A tyrosine set between two glycines in a loop is the most distinctive residue of this site on phosphoribosylglycinamide formyltransferase from Actinomycetota. Its side chain offers both a flat ring for packing and a hydroxyl for hydrogen bonding.

The target sequence, which may be one domain of the protein: MSNMDRLERIAAELPEAERVDIEQWGDHPTFRVRGKNFVFCDGEAQHLSLKLTREEAAAVVATDPDAEAAGYGLGRHGWIAVTLAPDADAERWQQVTEWVRTSYALVAPKKLARVVLEEDGTL

The starting design, a 66-residue minibinder: SNLSKEERDKILEEQIKILAKIISKLSGKKEESVYISGMMQSLSVEEMFEVMVEALPEVIEKIKNQ

Predicted complex (target, then binder):
């Protein structure tokens, strides 16, 4: 199963999430909810950008060698870039799943975000 | 203010998108431009403004070094 196949399966469980490819970027994928981006990636899904809380993003960047803060102050607002090997194991994909779901919940309208947060036991 | 909150937020969003495109062009990287613009669209208007203010010194340094 490719990285993109796994990422698309994660997004398929998120209400109203859709993949939108950015044509001027050489068809680089984005994942959006109600027009707002919650994941960016390259065509192979080996480099993901996603949004966490400010505190969680800082912690991940400080401890994960494959994560870095986004530039131009975006990292201080929760955006991080993560490198994801094509042979990443199940434990890594569980972590990525949690990050993608967090990014969705931070970006989506409150009603949609609540569905995901309740499923995850966060509410 | 003589504008509604929604009207003010829409105007600010448009201005911030324009500024993000300018910052991205000065960076010289096409991929960076798309990331900056797209990531900013997922922020609140207040956060977009904060990012633009925080990014300004980096942009100025890039202009000076061209």

Every complex described here was modeled and every outcome predicted from those models, so nothing was measured. Each variant was made from and compared with the template, meaning the best design up to that point. The first template was the starting design, which had no reliable placement on the target.

G38->P, in the binder's second helix, was computed to be unfavorable. Neither design settled into a definite pose, so contacts could not explain the result. Proline lacks the backbone NH that a helix uses for hydrogen bonding, and it may have distorted the middle of this one.

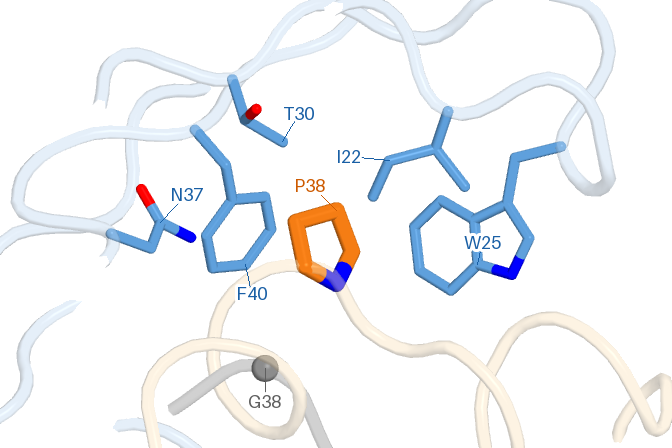
G38->P near target I22, W25, T30, N37 and F40, with the old side chain gray, the new one orange and target residues blue. Here and below, any dashes link polar atoms that lie close in one sampled model; the text goes by what most predictions agree on, which may be fewer bonds.

E31->R with S42->A, both in helix 2, was computed to be about neutral. The variant did show defined contacts: binder R31 hydrogen-bonded to and lay against target H28, while binder A42 met target K51. These brought no clear predicted gain, and the starting design remained the template.

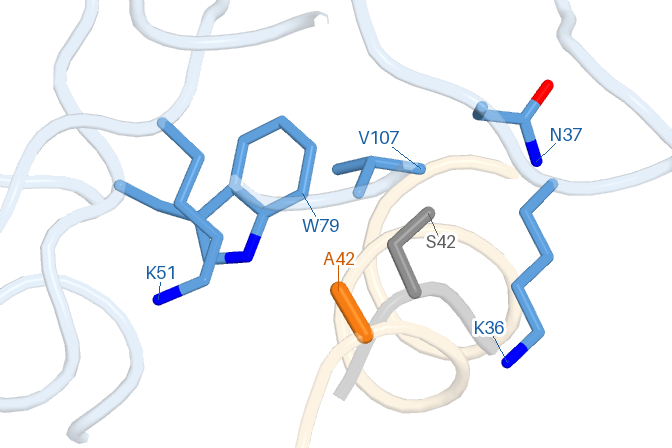
S42->A with target K36, N37, K51, W79 and V107.

Pairing V34->K with M39->T in helix 2 gave an unfavorable computed outcome. There was no trustworthy pose to inspect before or after. Both replacements made the helix less hydrophobic, a possible cost that could not be assigned to either alone.

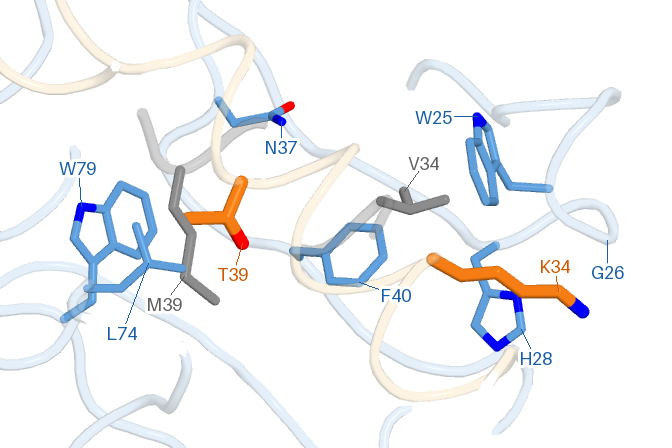
V34->K and M39->T among target residues including W25, H28, F40, L74 and W79.

V51->K, in helix 3, was computed to be unfavorable. It put a long, charged side chain in place of a compact nonpolar one, but the binder's placement stayed uncertain and offered no contacts to account for the result.

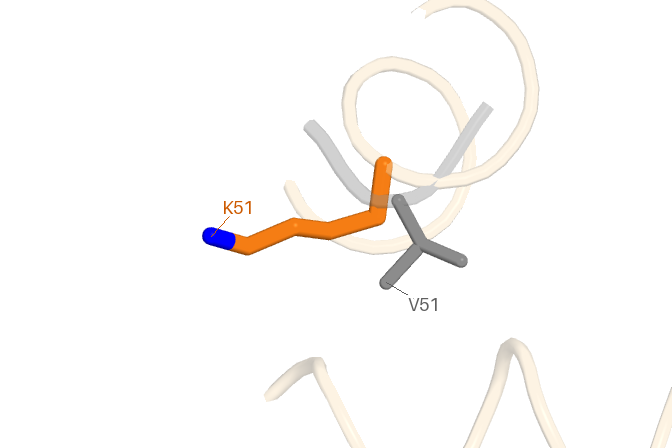
V51->K, with the old binder laid onto the new pose and no target residue close enough to draw.

K62->M, near the end of helix 3, was computed to be favorable, and this variant became the template. The binder now had a defined pose, although its M62 only grazed target Y72. So light a contact hardly explained the gain; perhaps an uncharged side chain was easier to accommodate beside the ring.

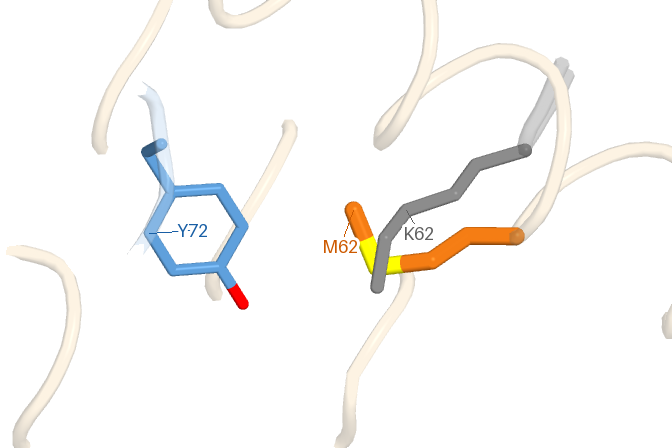
K62->M beside target Y72.

The combination of Y35->V in helix 2 and V51->N in helix 3 was computed to be strongly unfavorable. In the template, binder Y35 had rested on target F40, and binder V51 on target L74 and H77. The variant no longer docked convincingly. Shrinking one side chain and making the other polar probably eroded hydrophobic packing, though their separate effects were unknown.

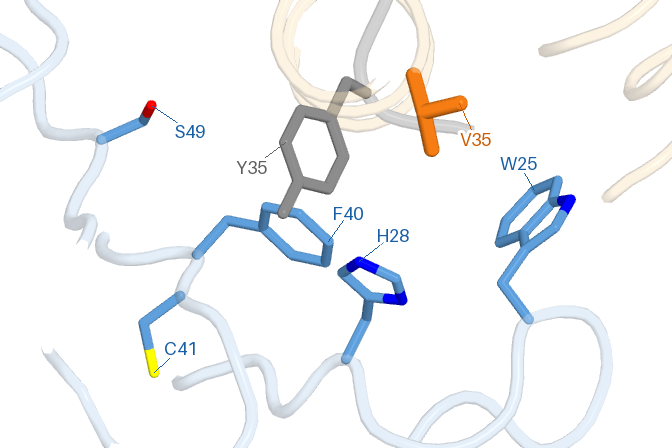
Y35->V with target W25, H28, F40, C41 and S49.

For S42->G with E50->M, the computed result was very unfavorable. Binder S42 had packed against target K51 and hydrogen-bonded to target W79, while binder E50, in helix 3, had both packed against and hydrogen-bonded to target H77. No dependable pose survived. Glycine removes the hydroxyl and can loosen a helix, but the methionine might also have contributed.

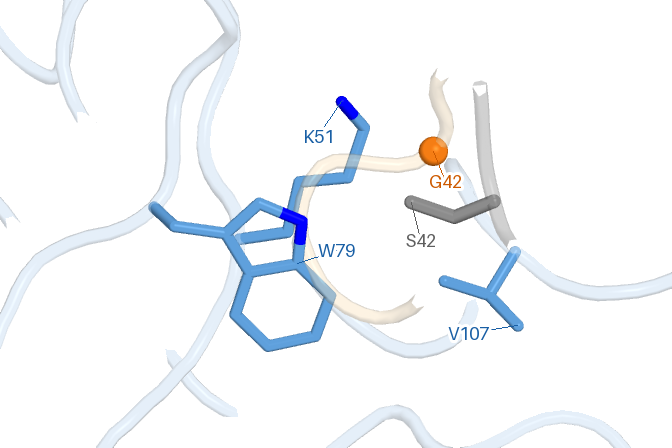
S42->G near target K51, W79 and V107, with the variant laid onto the earlier design's pose.

K30->P, at the start of helix 2, was computed to be favorable and was carried forward. The lysine had only brushed target W25, whereas the proline packed against it. Binder M62 also settled onto target Y72, while binder S42 lost its packing with target K51. Proline is well tolerated in the first turn of a helix, and its ring often sits comfortably against tryptophan, which may explain the contrast with position 38.

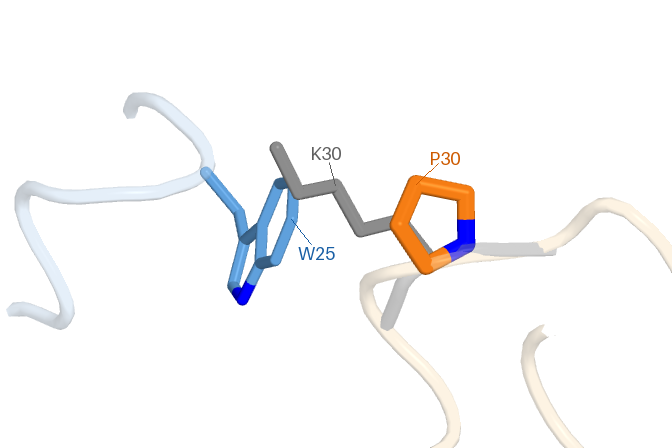
K30->P beside target W25.

M39->K was computed to be strongly unfavorable. From helix 2, the methionine had nestled among target F40, L74 and W79, with its backbone hydrogen-bonded to W79. With lysine, the binder could not be placed reliably. The two side chains are similar in length, so the likely problem was burying a charge in a nonpolar pocket.

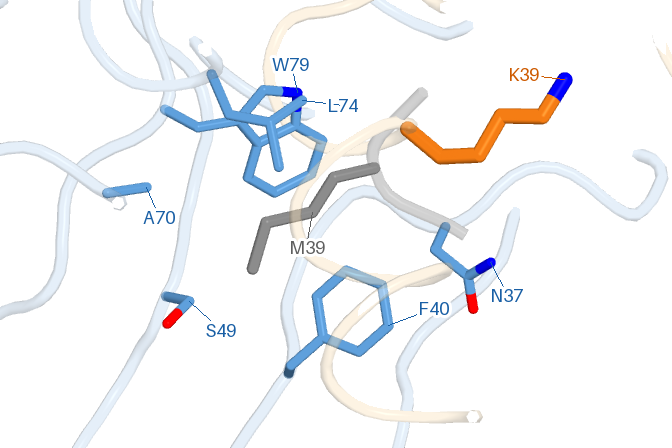
M39->K near target F40, L74 and W79, with the variant laid onto the earlier design's pose.

Together, I23->L in helix 1 and S42->E in helix 2 were computed to be highly unfavorable. Binder I23 had leaned on target Y72 and binder S42 had hydrogen-bonded to target W79, but the variant lacked a clear pose. A larger, charged residue at 42 was the more drastic chemical change, although altered branching at 23 could not be ruled out.

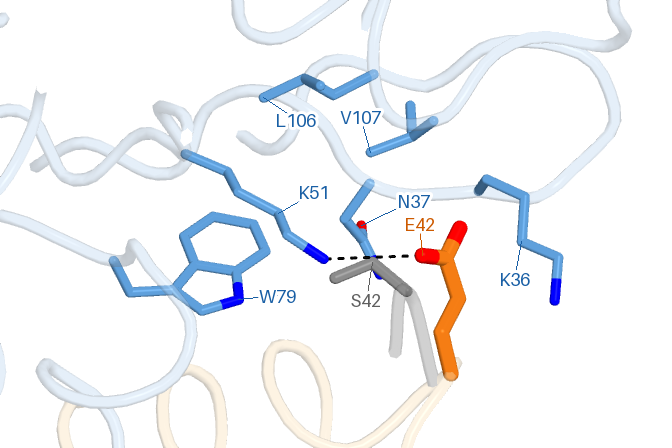
S42->E with target K36, N37, K51, W79, L106 and V107.

The helix 1 replacement S27->D had an unfavorable computed effect. Aspartate formed a hydrogen bond to target Y72, which serine had scarcely reached. Elsewhere, however, binder P30 and E31 lost their packing against target W25 and H28, respectively, and binder S42 switched its hydrogen bond from target W79 to the backbone of target N37. The new bond apparently did not pay for the disturbance along helix 2.

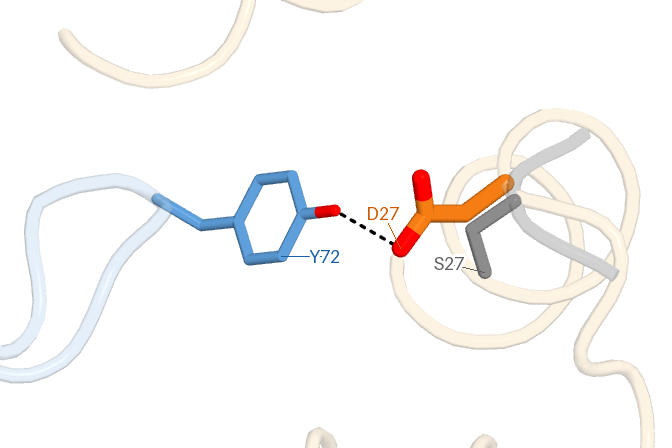
S27->D beside target Y72.

P30->V was computed to be unfavorable. Valine still lay against target W25, and binder Q41 gained a hydrogen bond to target N37. Yet binder E32 and E58 lost hydrogen bonds to target Y72, and binder V51 left target G73. Proline's rigidity may therefore have helped to position the binder beyond its own contact.

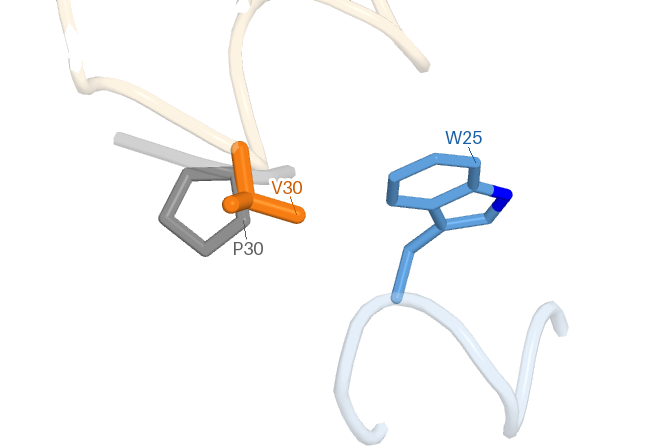
P30->V next to target W25.

With I36->L in helix 2, the computed outcome was unfavorable. Both isomers packed against target Y72, but binder V51 lost contact with target G73, and binder M62 with target Y72. Moving the side chain's branch point seemed enough to upset the fit of helix 3 against this loop.

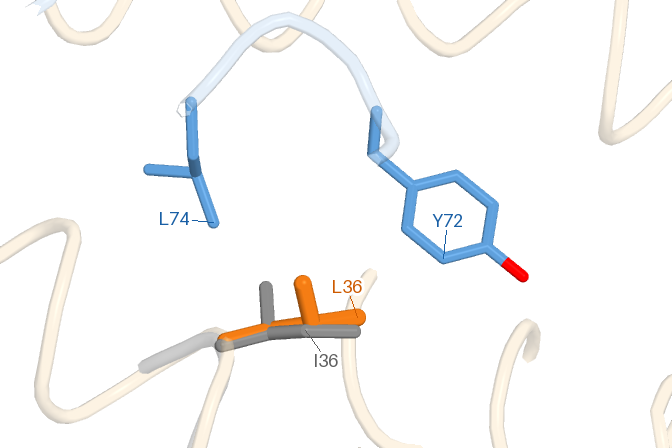
I36->L with target Y72 and L74.

I36->M, at the same position, was computed to be unfavorable. Methionine reached target L74 as well as Y72, binder E32 gained packing against target Y72, and binder Q41 hydrogen-bonded to target N37. Nevertheless, binder V51 and M62 lost the same contacts as with leucine, suggesting that isoleucine's shape mattered more than extra reach.

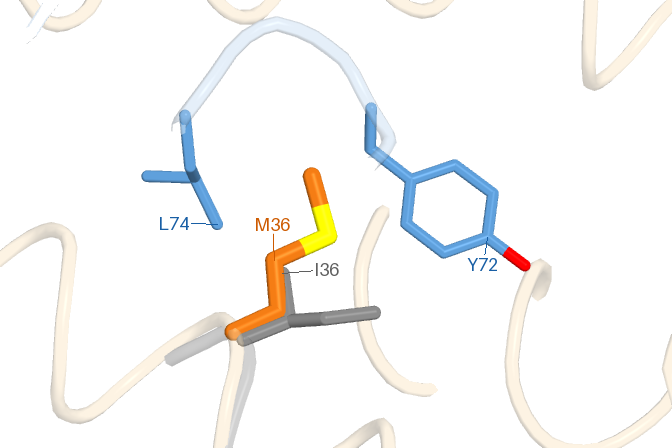
I36->M alongside target Y72 and L74.

E50->L combined with M62->V, both in helix 3, was computed to be very unfavorable. The template had engaged target H77 through E50 and target Y72 through M62, whereas the variant found no reliable placement. Valine is shorter than methionine and less suited to a helix, and leucine cannot make glutamate's hydrogen bond, so this variant alone left either explanation open.

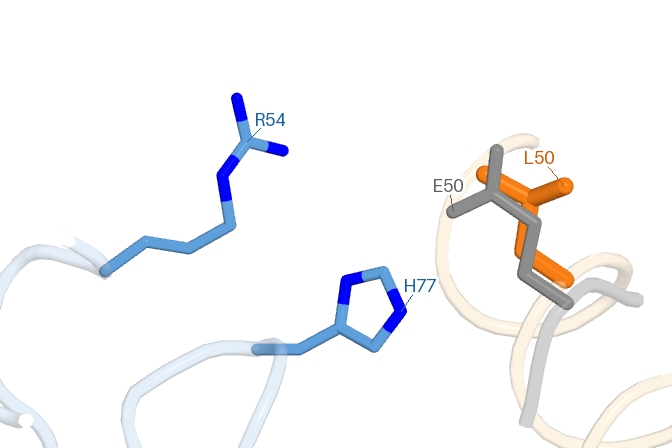
E50->L with target R54 and H77.

Y35->F was computed to be unfavorable. The ring stayed against target F40, but the hydrogen bond to target H28 disappeared. Since the residues differ only by a hydroxyl, that group appeared to be useful in this template, probably as a polar partner for the target.

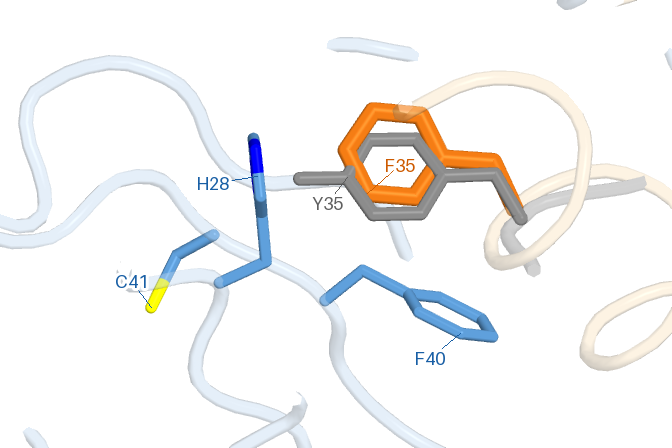
Y35->F with target H28, F40 and C41.

M48->Q, in helix 3, gave a favorable computed result and joined the template. Neither side chain made a persistent contact with the target, although binder S42 regained its packing against target K51. The effect was presumably indirect, and the contacts did not establish its cause.

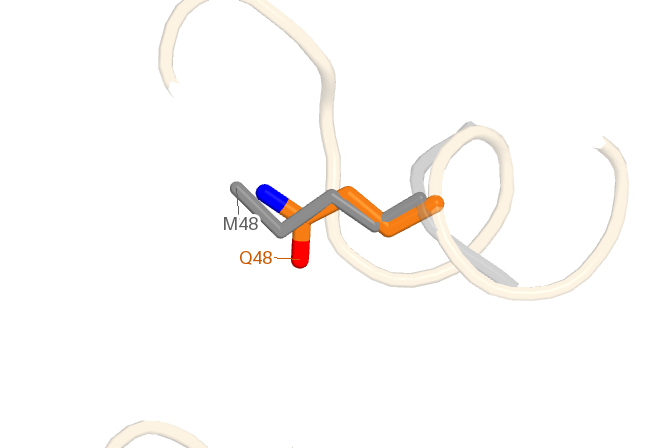
M48->Q, with no target residue near enough to draw.

E31->L with E50->L was computed to be favorable, and both were kept. Binder L31 covered target W25 and H28, where glutamate had met only H28. Binder L50 kept the packing against target H77 without the hydrogen bond. The backbone of binder Q41 gained a hydrogen bond to target K36, and binder S42 exchanged packing against target K51 for V107 while bonding to the backbone of target N37. Binder Y35 lost its hydrogen bonds to target H28 and the backbone of target C41.

Better nonpolar packing plausibly outweighed those losses, though neither leucine could be credited alone. The tolerance of L50 here also pointed toward M62->V as the trouble in the earlier pairing, with the caveat that the surrounding sequences differed.

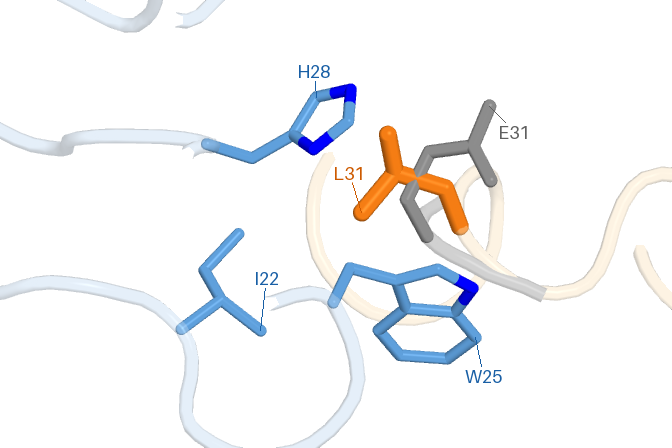
E31->L with target I22, W25 and H28.

That variant was the best design overall, carrying K30->P, E31->L, M48->Q, E50->L and K62->M. It was computed to be far more favorable than the start, and its interface was modeled with confidence.

Its sequence: SNLSKEERDKILEEQIKILAKIISKLSGKPLESVYISGMMQSLSVEEQFLVMVEALPEVIEMIKNQ

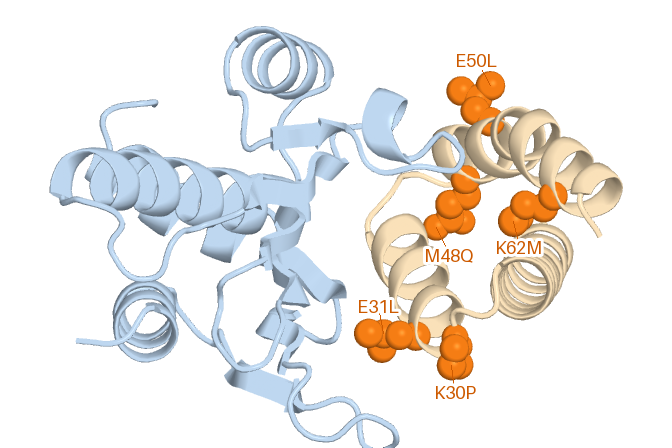
The whole final complex, with the target pale blue, the binder pale orange and side chains that differ from the start as orange spheres.

The predictions favored a binder that covered this target's aromatic residues with closely fitted, mostly nonpolar side chains. Helix 2 supplied the center, with methionine at 39 among target F40, L74 and W79, and tyrosine at 35 against target F40. At its start, proline at 30 and leucine at 31 met target W25, while valine at 34 met target I22. At its other end, a small serine at 42 bonded to the backbone of target N37. Target Y72 was surrounded by binder I23, I36, A55, E58 and M62, with isoleucine preferred at 36 and methionine preferred over lysine at 62. Target H77 received packing from binder L43, E47, L50 and V51, and a hydrogen bond from binder E54. Away from direct contact, glutamine was favored over methionine at binder position 48.

On the binder, the predictions argued against lysine at 39 or 51, aspartate at 27, proline in the middle of helix 2, valine in place of P30 and removal of the Y35 hydroxyl. Glycine or glutamate at 42 and valine at 62 were also suspect, though tested only in pairs. Above all, they disfavored gaining a local contact at the expense of packing elsewhere around target W25 and Y72.